Student: The target is bacterial 2-amino-4-hydroxy-6-hydroxymethyldihydropteridine diphosphokinase.

Target sequence: MGDVYIGFGSNRDDHLDNLMEALKHLGNFNLIIDRCSSVYATEGVDSGKGMPEFYNMVASFETTLGPKEVLSRCQYVEKLMGKDLTPLVARKIDLDLLYYGNLIICEDNLILPHPLAHRRRFVVIPMVEIAPDFVHPVMGLTMSQLNEKLPEEIGYVNKVKEIM

Starting minibinder: MSRFENMSHEEVREELREAAERLKRRGMTPEETVRYLNKLMGPDGAAEVLREAGMSDEEIEAIVEDIAEILDVPVEEVRRGFER

This is the structural model for those sequences.
């Protein structure tokens, strides 16, 4: 059973290749892929700064790593793939730790569930694809229920490639 | 549009009450609970997000009072946490 959910985003270079490369790197770090969503083309919406189009996906994983170790692996893969933190710069890969089972953690360097996971269509829509019945540990709603409450017209989220 | 624009003010209030109850049942301290709820609302903090959703200061204070009651802490502790 995949207990860990990670969000992927890329808006630079060959988007699909970047997503697949990130998946491969995570697999080498004791994160065993369970399910992968389709890849979605999405409008860059979080900063209001006119970001280029993103390709987004989510995947679930089985692991024996703790949540801090999983976060460290995500950060390492981002660094390995040359993440640039400058605003408005195209991003080769972003990895977001969304959920670690039903854990609720609020530490300075680790917040789970990811505090914006329930509000981002580019997270919720792919989560519905792979885990429609997963219940958000804090909101008490399934991914399908969260999706029903999201506004339809803020930023597009369009499936462009099925992985599995 | 924010998630809260599709909800009545009473629905938002109930959702935050239920989140606080769930966090308490999961064993989070009152301080951790208020911090998480503040982050759950967005980068500008809970009070500002609720104002942007059209809630009055009175409605926001009612939410603060609900959460303080659930967590068994002074209202000022919750109010302070929601202002960042």
């Amino acid at each position: 059973m995949g207990d860990v959910y990670i969000g992927f985003g890329s808006n630079r270079d060959d988007h699909l290749d970047n997503l697949m490369e990130a998946l491969k790197h995570l697999g080498n770090f004791n994160l065993i892929i369970d399910r992968c969503s389709s890849v979605y083309a999405t409008e860059g919406v979080d900063s209001g700064k006119g970001m280029p189009e993103f390709y987004n996906m989510v995947a679930s994983f089985e692991t024996t790593l703790g949540p801090k170790e999983v976060l460290s692996r995500c950060q390492y893969v981002e660094k390995l793939m040359g993440k640039d933190l400058t605003p408005l710069v195209a991003r080769k890969i972003d990895l977001d730790l969304l959920y670690y089972g039903n854990l609720i953690i609020c530490e300075d360097n680790l917040i789970l569930p990811h505090p914006l996971a329930h509000r981002r269509r580019f997270v919720v829509i792919p989560m519905v694809e792979i885990a429609p019945d997963f219940v958000h540990p804090v909101m008490g709603l399934t991914m399908s229920q969260l999706n029903e409450k999201l506004p339809e017209e803020i930023g597009y989220v369009n499936k462009v490639k099925e992985i599995m | 549009m924010s998630r809260f624009e599709n909800m009545s003010h009473e629905e938002v209030r109930e959702e935050l009450r239920e989140a606080a109850e769930r966090l308490k049942r999961r064993g989070m301290t009152p301080e951790e609970t208020v911090r998480y709820l503040n982050k759950l609302m967005g980068p500008d903090g809970a009070a500002e997000v609720l104002r942007e959703a059209g809630m009055s200061d009175e409605e926001i204070e009612a939410i603060v009072e609900d959460i303080a009651e659930i967590l068994d802490v002074p209202v000022e502790e919750v109010r302070r946490g929601f202002e960042r």

Every structure and binding verdict here comes from computation rather than experiment.

Quick sanity check on the binder swap M28E: gain, loss, or wash?

Tutor: A predicted loss. A flexible, hydrophobic loop residue becomes an acid, but neither design settles convincingly on the target, so contacts cannot explain the drop. The starting design remains our reference, the best so far.

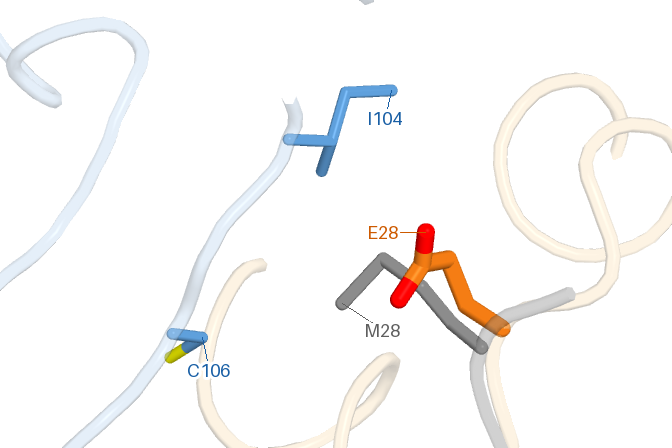
M28E is shown with target I104 and C106, with the old side chain gray, the new one orange and target residues blue. The close-ups each come from a single predicted structure, whose polar contacts are dashed; a bond that most other predictions lack is treated as absent in the text.

Student: Does combining E15L, R22A and R26E in helix 1 reduce binding?

Tutor: No, predicted binding holds about level. The swaps remove two charges and reverse another, yet the binder's placement stays uncertain. None is kept.

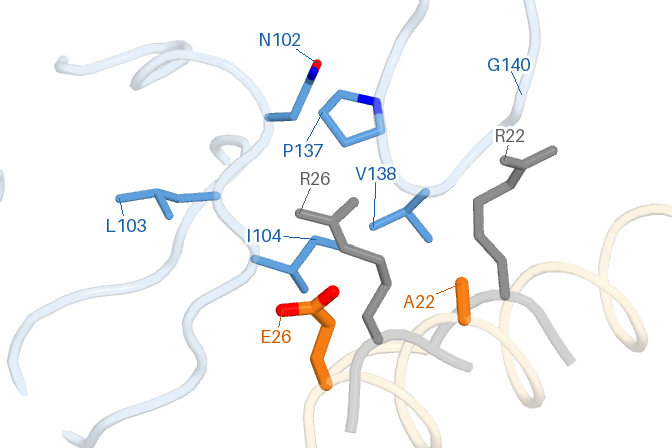
R26E and R22A are shown with target N102, I104, V138 and G140.

Student: Would you label the K39L variant a gain, a loss, or neutral?

Tutor: A predicted gain. The binder now takes a well-defined position, with L39 in helix 2 resting against target I111 and P115. Both are nonpolar, so leucine probably suits them better than lysine, whose charge is costly to bury. This becomes the reference.

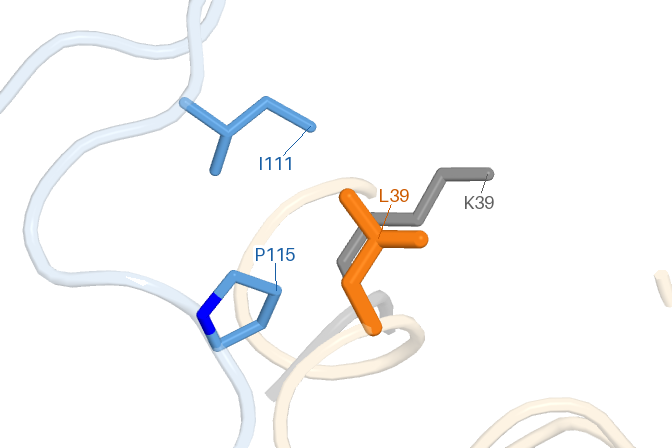
K39L is shown with target I111 and P115.

Student: True or false: the R3Y variant outperforms the reference.

Tutor: True, it is expected to bind better. In this binder loop, arginine lies against target R119, putting two positive charges together. Tyrosine instead meets target H118, M139, L146, K149 and L150. Relieving repulsion and covering more surface plausibly outweigh the lost packing between binder E15 and target M139. Y3 carries forward.

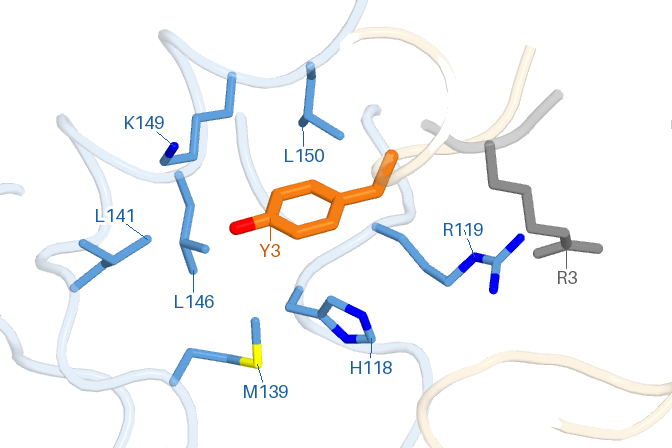
R3Y is shown with target H118, R119, M139, L146, K149 and L150.

Student: Y3K, E15F and M41H together: gain, loss, or wash?

Tutor: A computed loss. K3 abandons the tyrosine's broad patch for the like-charged target R119. In helix 1, F15 trades a salt bridge to target K149 for packing against M139 and L141. Binder position 41 keeps its backbone hydrogen bond to target R119, while binder R22 loses one to target M139. No single swap can be blamed, and the reference stands.

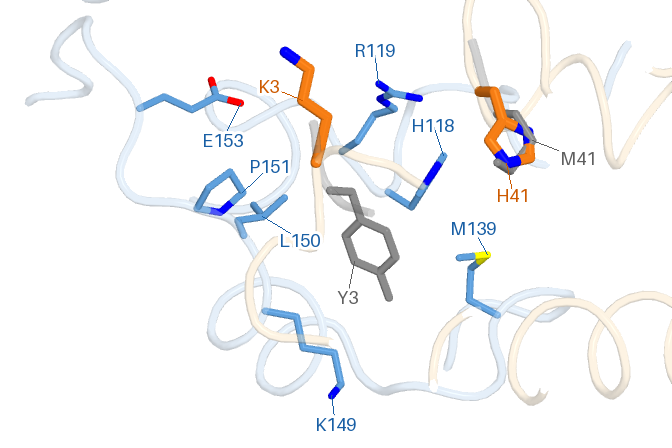
Y3K and M41H are shown with target H118, R119, M139, K149 and L150.

Student: Does pairing L23F with Y36L reduce binding?

Tutor: Yes, predicted binding falls sharply, and the binder no longer has a reliable placement. In the reference, L23 in helix 1 touches target I104 and V138. Y36 in helix 2 nestles among target C106, I111, P113 and V138 and hydrogen-bonds to the P113 backbone. Leucine cannot supply that bond, and phenylalanine may crowd position 23, but the effects are not separated. Both are dropped.

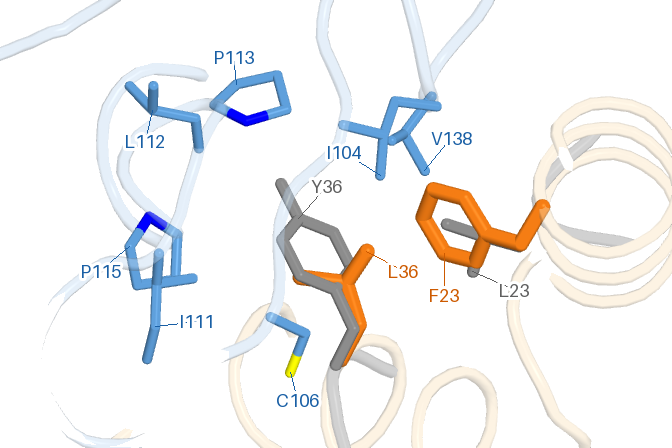
Y36L and L23F are overlaid on the earlier design's pose, with target I104, C106, I111, P113 and V138.

Student: How would you label F4Y: gain, loss, or neutral?

Tutor: A modelled gain. The loop phenylalanine has no lasting target contact, while tyrosine, with its added hydroxyl, grazes target H118 and R119. Binder E15 regains target M139, as binder Y3 loses M139 and L146. These mixed changes do not clearly explain the improvement, but Y4 joins the reference.

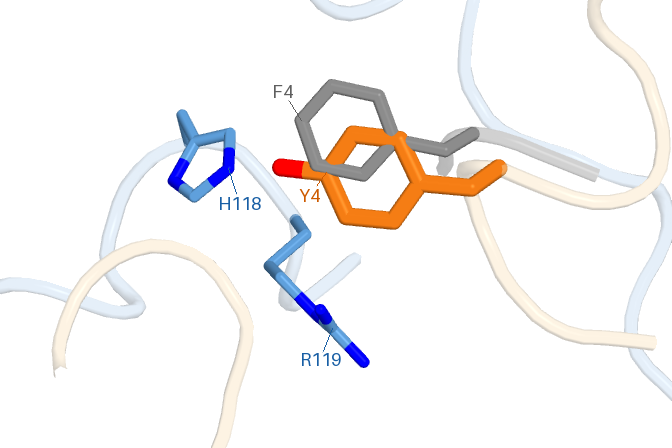
F4Y is shown with target H118 and R119.

Student: True or false: M28Y beats the reference.

Tutor: False, it is predicted to underperform by a wide margin. Methionine lies against target I104 and C106. Tyrosine keeps I104 and hydrogen-bonds to its backbone, but loses C106. The rigid ring may fit this spot poorly, and neither that bond nor new packing between binder Y4 and target R119 compensates. M28 stays.

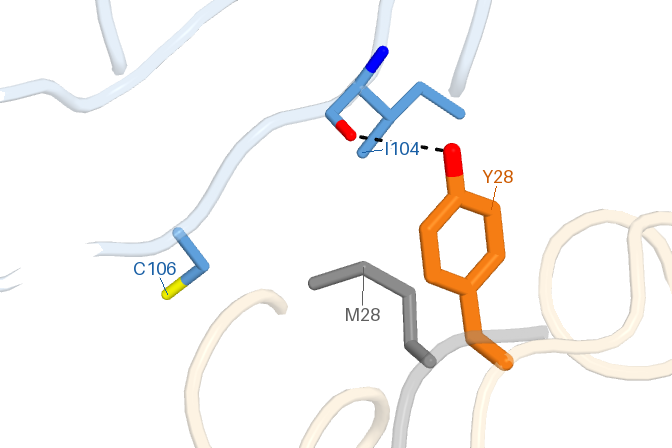
M28Y is shown with target I104 and C106.

Student: Quick check on Y3S, G42F and V49E: gain, loss, or wash?

Tutor: A large predicted loss. S3 hydrogen-bonds to target R119, and E49 in helix 3 turns a faint contact with it into a salt bridge. Loop residue F42 only brushes it, much as glycine does. However, the tyrosine's packing against target H118, K149 and L150 disappears, and binder L39 leaves target I111 and P115. Lost packing may outweigh the new polar contacts, though no swap is isolated. We keep the reference.

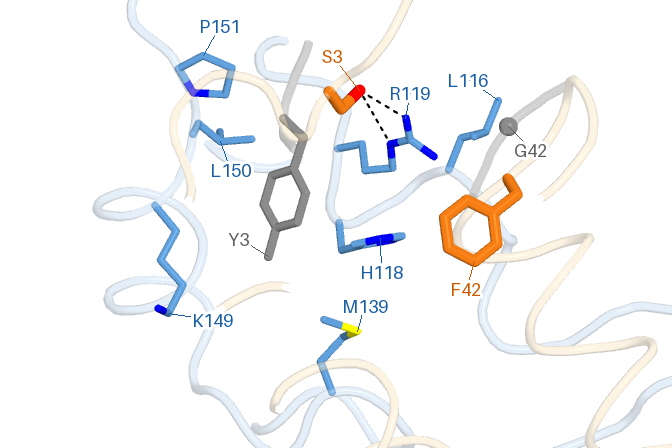
Y3S and G42F are shown with target L116, H118, R119, K149 and L150.

Student: Does R35E reduce binding?

Tutor: Yes, it is predicted to. Both side chains reach from helix 2 to target C106, so that contact does not explain it. One possibility is that glutamate is repelled by the target's nearby E107 and D108. R35 is retained.

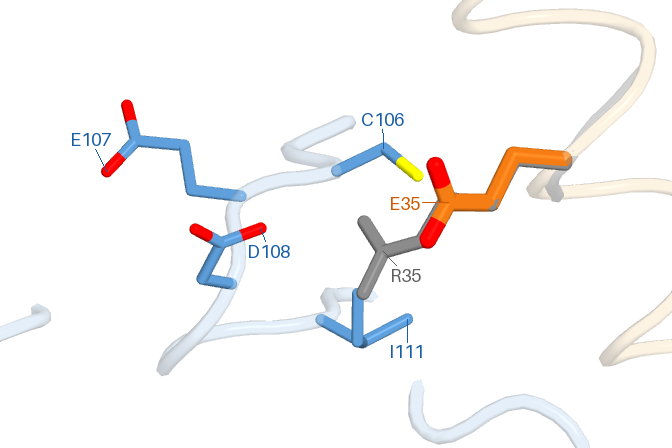
R35E is shown with target C106, E107, D108 and I111.

Student: What label fits R26G with M28L: gain, loss, or neutral?

Tutor: A computed gain. L28 preserves methionine's contacts with target I104 and C106, perhaps with less flexibility to lose on binding. G26 gives up arginine's hydrogen bond to the target N102 backbone and only skims I104, which binder L23 also leaves. Glycine might ease the turn out of helix 1, but the contacts alone do not explain the gain. Both swaps carry forward.

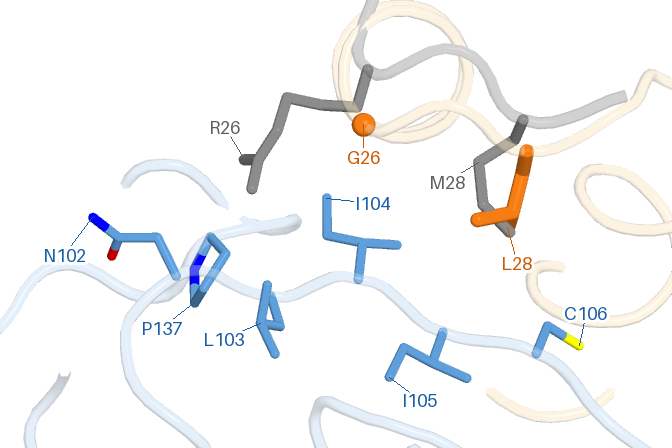
M28L and R26G are shown with target N102, I104 and C106.

Student: True or false: L23F with R35L outperforms the reference.

Tutor: False, modelled binding is far weaker, and the binder sits differently. Its position 23 moves from target V138 to C106 and I111, while its position 35 moves from target C106 to M139. Both variants containing L23F fare badly, which casts suspicion on the larger ring, though it is not tested alone. Neither swap is kept.

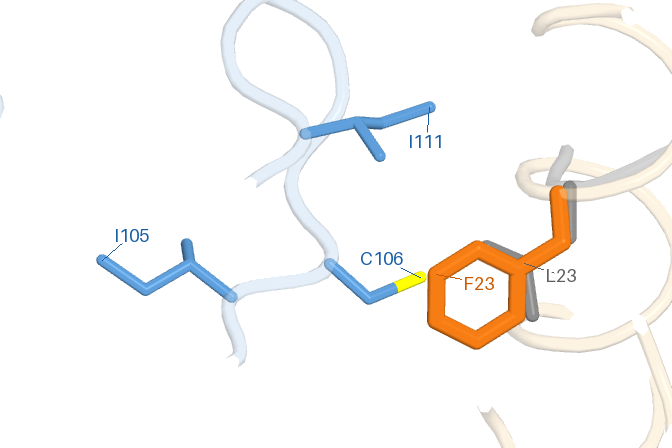
L23F is shown with target I105, C106 and I111, with the old binder overlaid on the new pose.

Student: And R22F: gain, loss, or wash?

Tutor: A predicted loss. Phenylalanine still reaches from helix 1 to target V138 and G140, but cannot replace arginine's hydrogen bond to the V138 backbone. Binder L40 also loses target M139, although binder Y3 picks up L150. This target loop seems to favor a hydrogen-bond donor, and R22 stays.

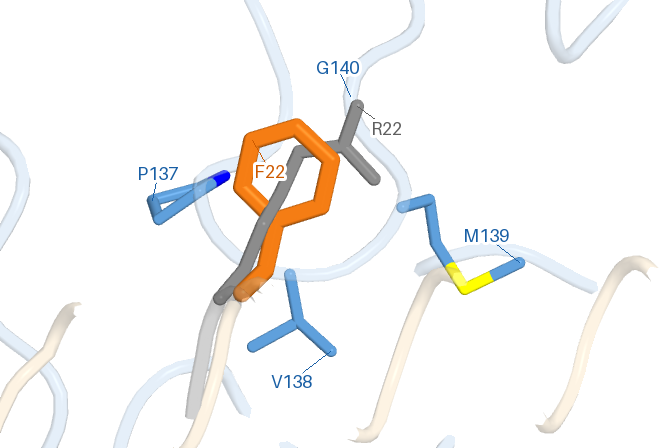
R22F is shown with target P137, V138, M139 and G140.

Student: Do E32Q, L40F and P43E together reduce binding?

Tutor: No, they are predicted to increase it. In helix 2, E32 hardly reaches target C106, whereas Q32, whose amide can donate a hydrogen bond, bonds to its backbone. The larger F40 keeps leucine's contacts with target H118 and M139 and adds V138. Binder loop position 43 has no stable contact either way. Binder R35 also gains a bond to the target E107 backbone, and binder Y36 reaches target P115. The credit cannot be divided, and all three enter the reference.

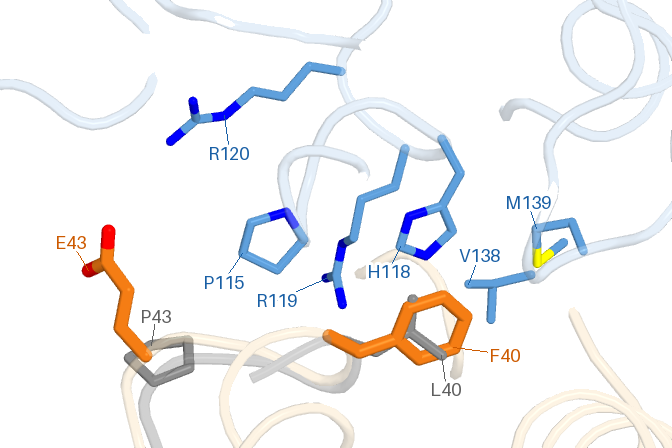
L40F and P43E are shown with target P115, H118, R119, V138 and M139.

Student: Would you label A19R with G42R a gain, a loss, or neutral?

Tutor: A large computed loss. In helix 1, A19 just grazes target V138, while R19 presses against V138 and M139. R42 loses glycine's light touch on target L116 and R119, and binder Y3 shifts from target H118, R119 and L150 to M139 and K149. A charge on a nonpolar patch, repulsion from R119 or lost glycine flexibility could each contribute. The reference is unchanged.

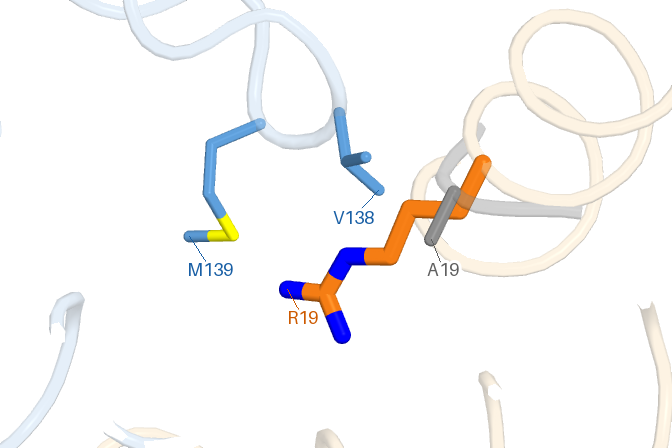
A19R is shown with target V138 and M139.

Student: Which design is best overall?

Tutor: The one carrying R3Y, F4Y, R26G, M28L, E32Q, K39L, L40F and P43E. It is predicted to bind far better than the start, with a confidently modelled interface.

Final sequence: MSYYENMSHEEVREELREAAERLKRGGLTPEQTVRYLNLFMGEDGAAEVLREAGMSDEEIEAIVEDIAEILDVPVEEVRRGFER

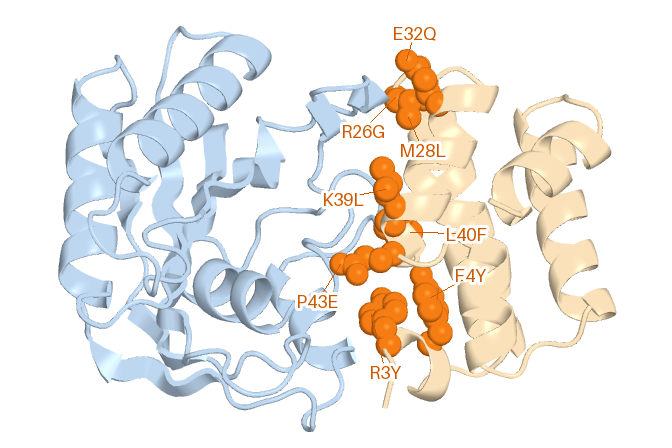
The final complex is shown with the target pale blue, the binder pale orange and side chains that differ from the start as orange spheres.

Student: What does this target want from a binder?

Tutor: The predictions favor nonpolar packing edged with hydrogen bonds to the target's backbone. Binder helix 2 carries the center: tyrosine at 36 packs broadly and bonds to target P113, leucine at 39 covers P115, and phenylalanine at 40 meets H118, V138 and M139. Around these, they favor tyrosines at binder positions 3 and 4, the first against target H118, R119 and L150, and leucines at 23 and 28, against target V138 and I104 to C106 respectively.

At the edges, the favored design has donors R22, Q32 and R35 bonding to the backbones of target M139, C106 and E107, while binder E15 pairs with target K149.

The predictions argue against lysine at binder position 39, arginine at 3, glutamate at 28 or 35, and aromatic rings at 22 or 28. Enlarging binder A19, L23 or G42 also looks risky, though that evidence comes only from combined swaps.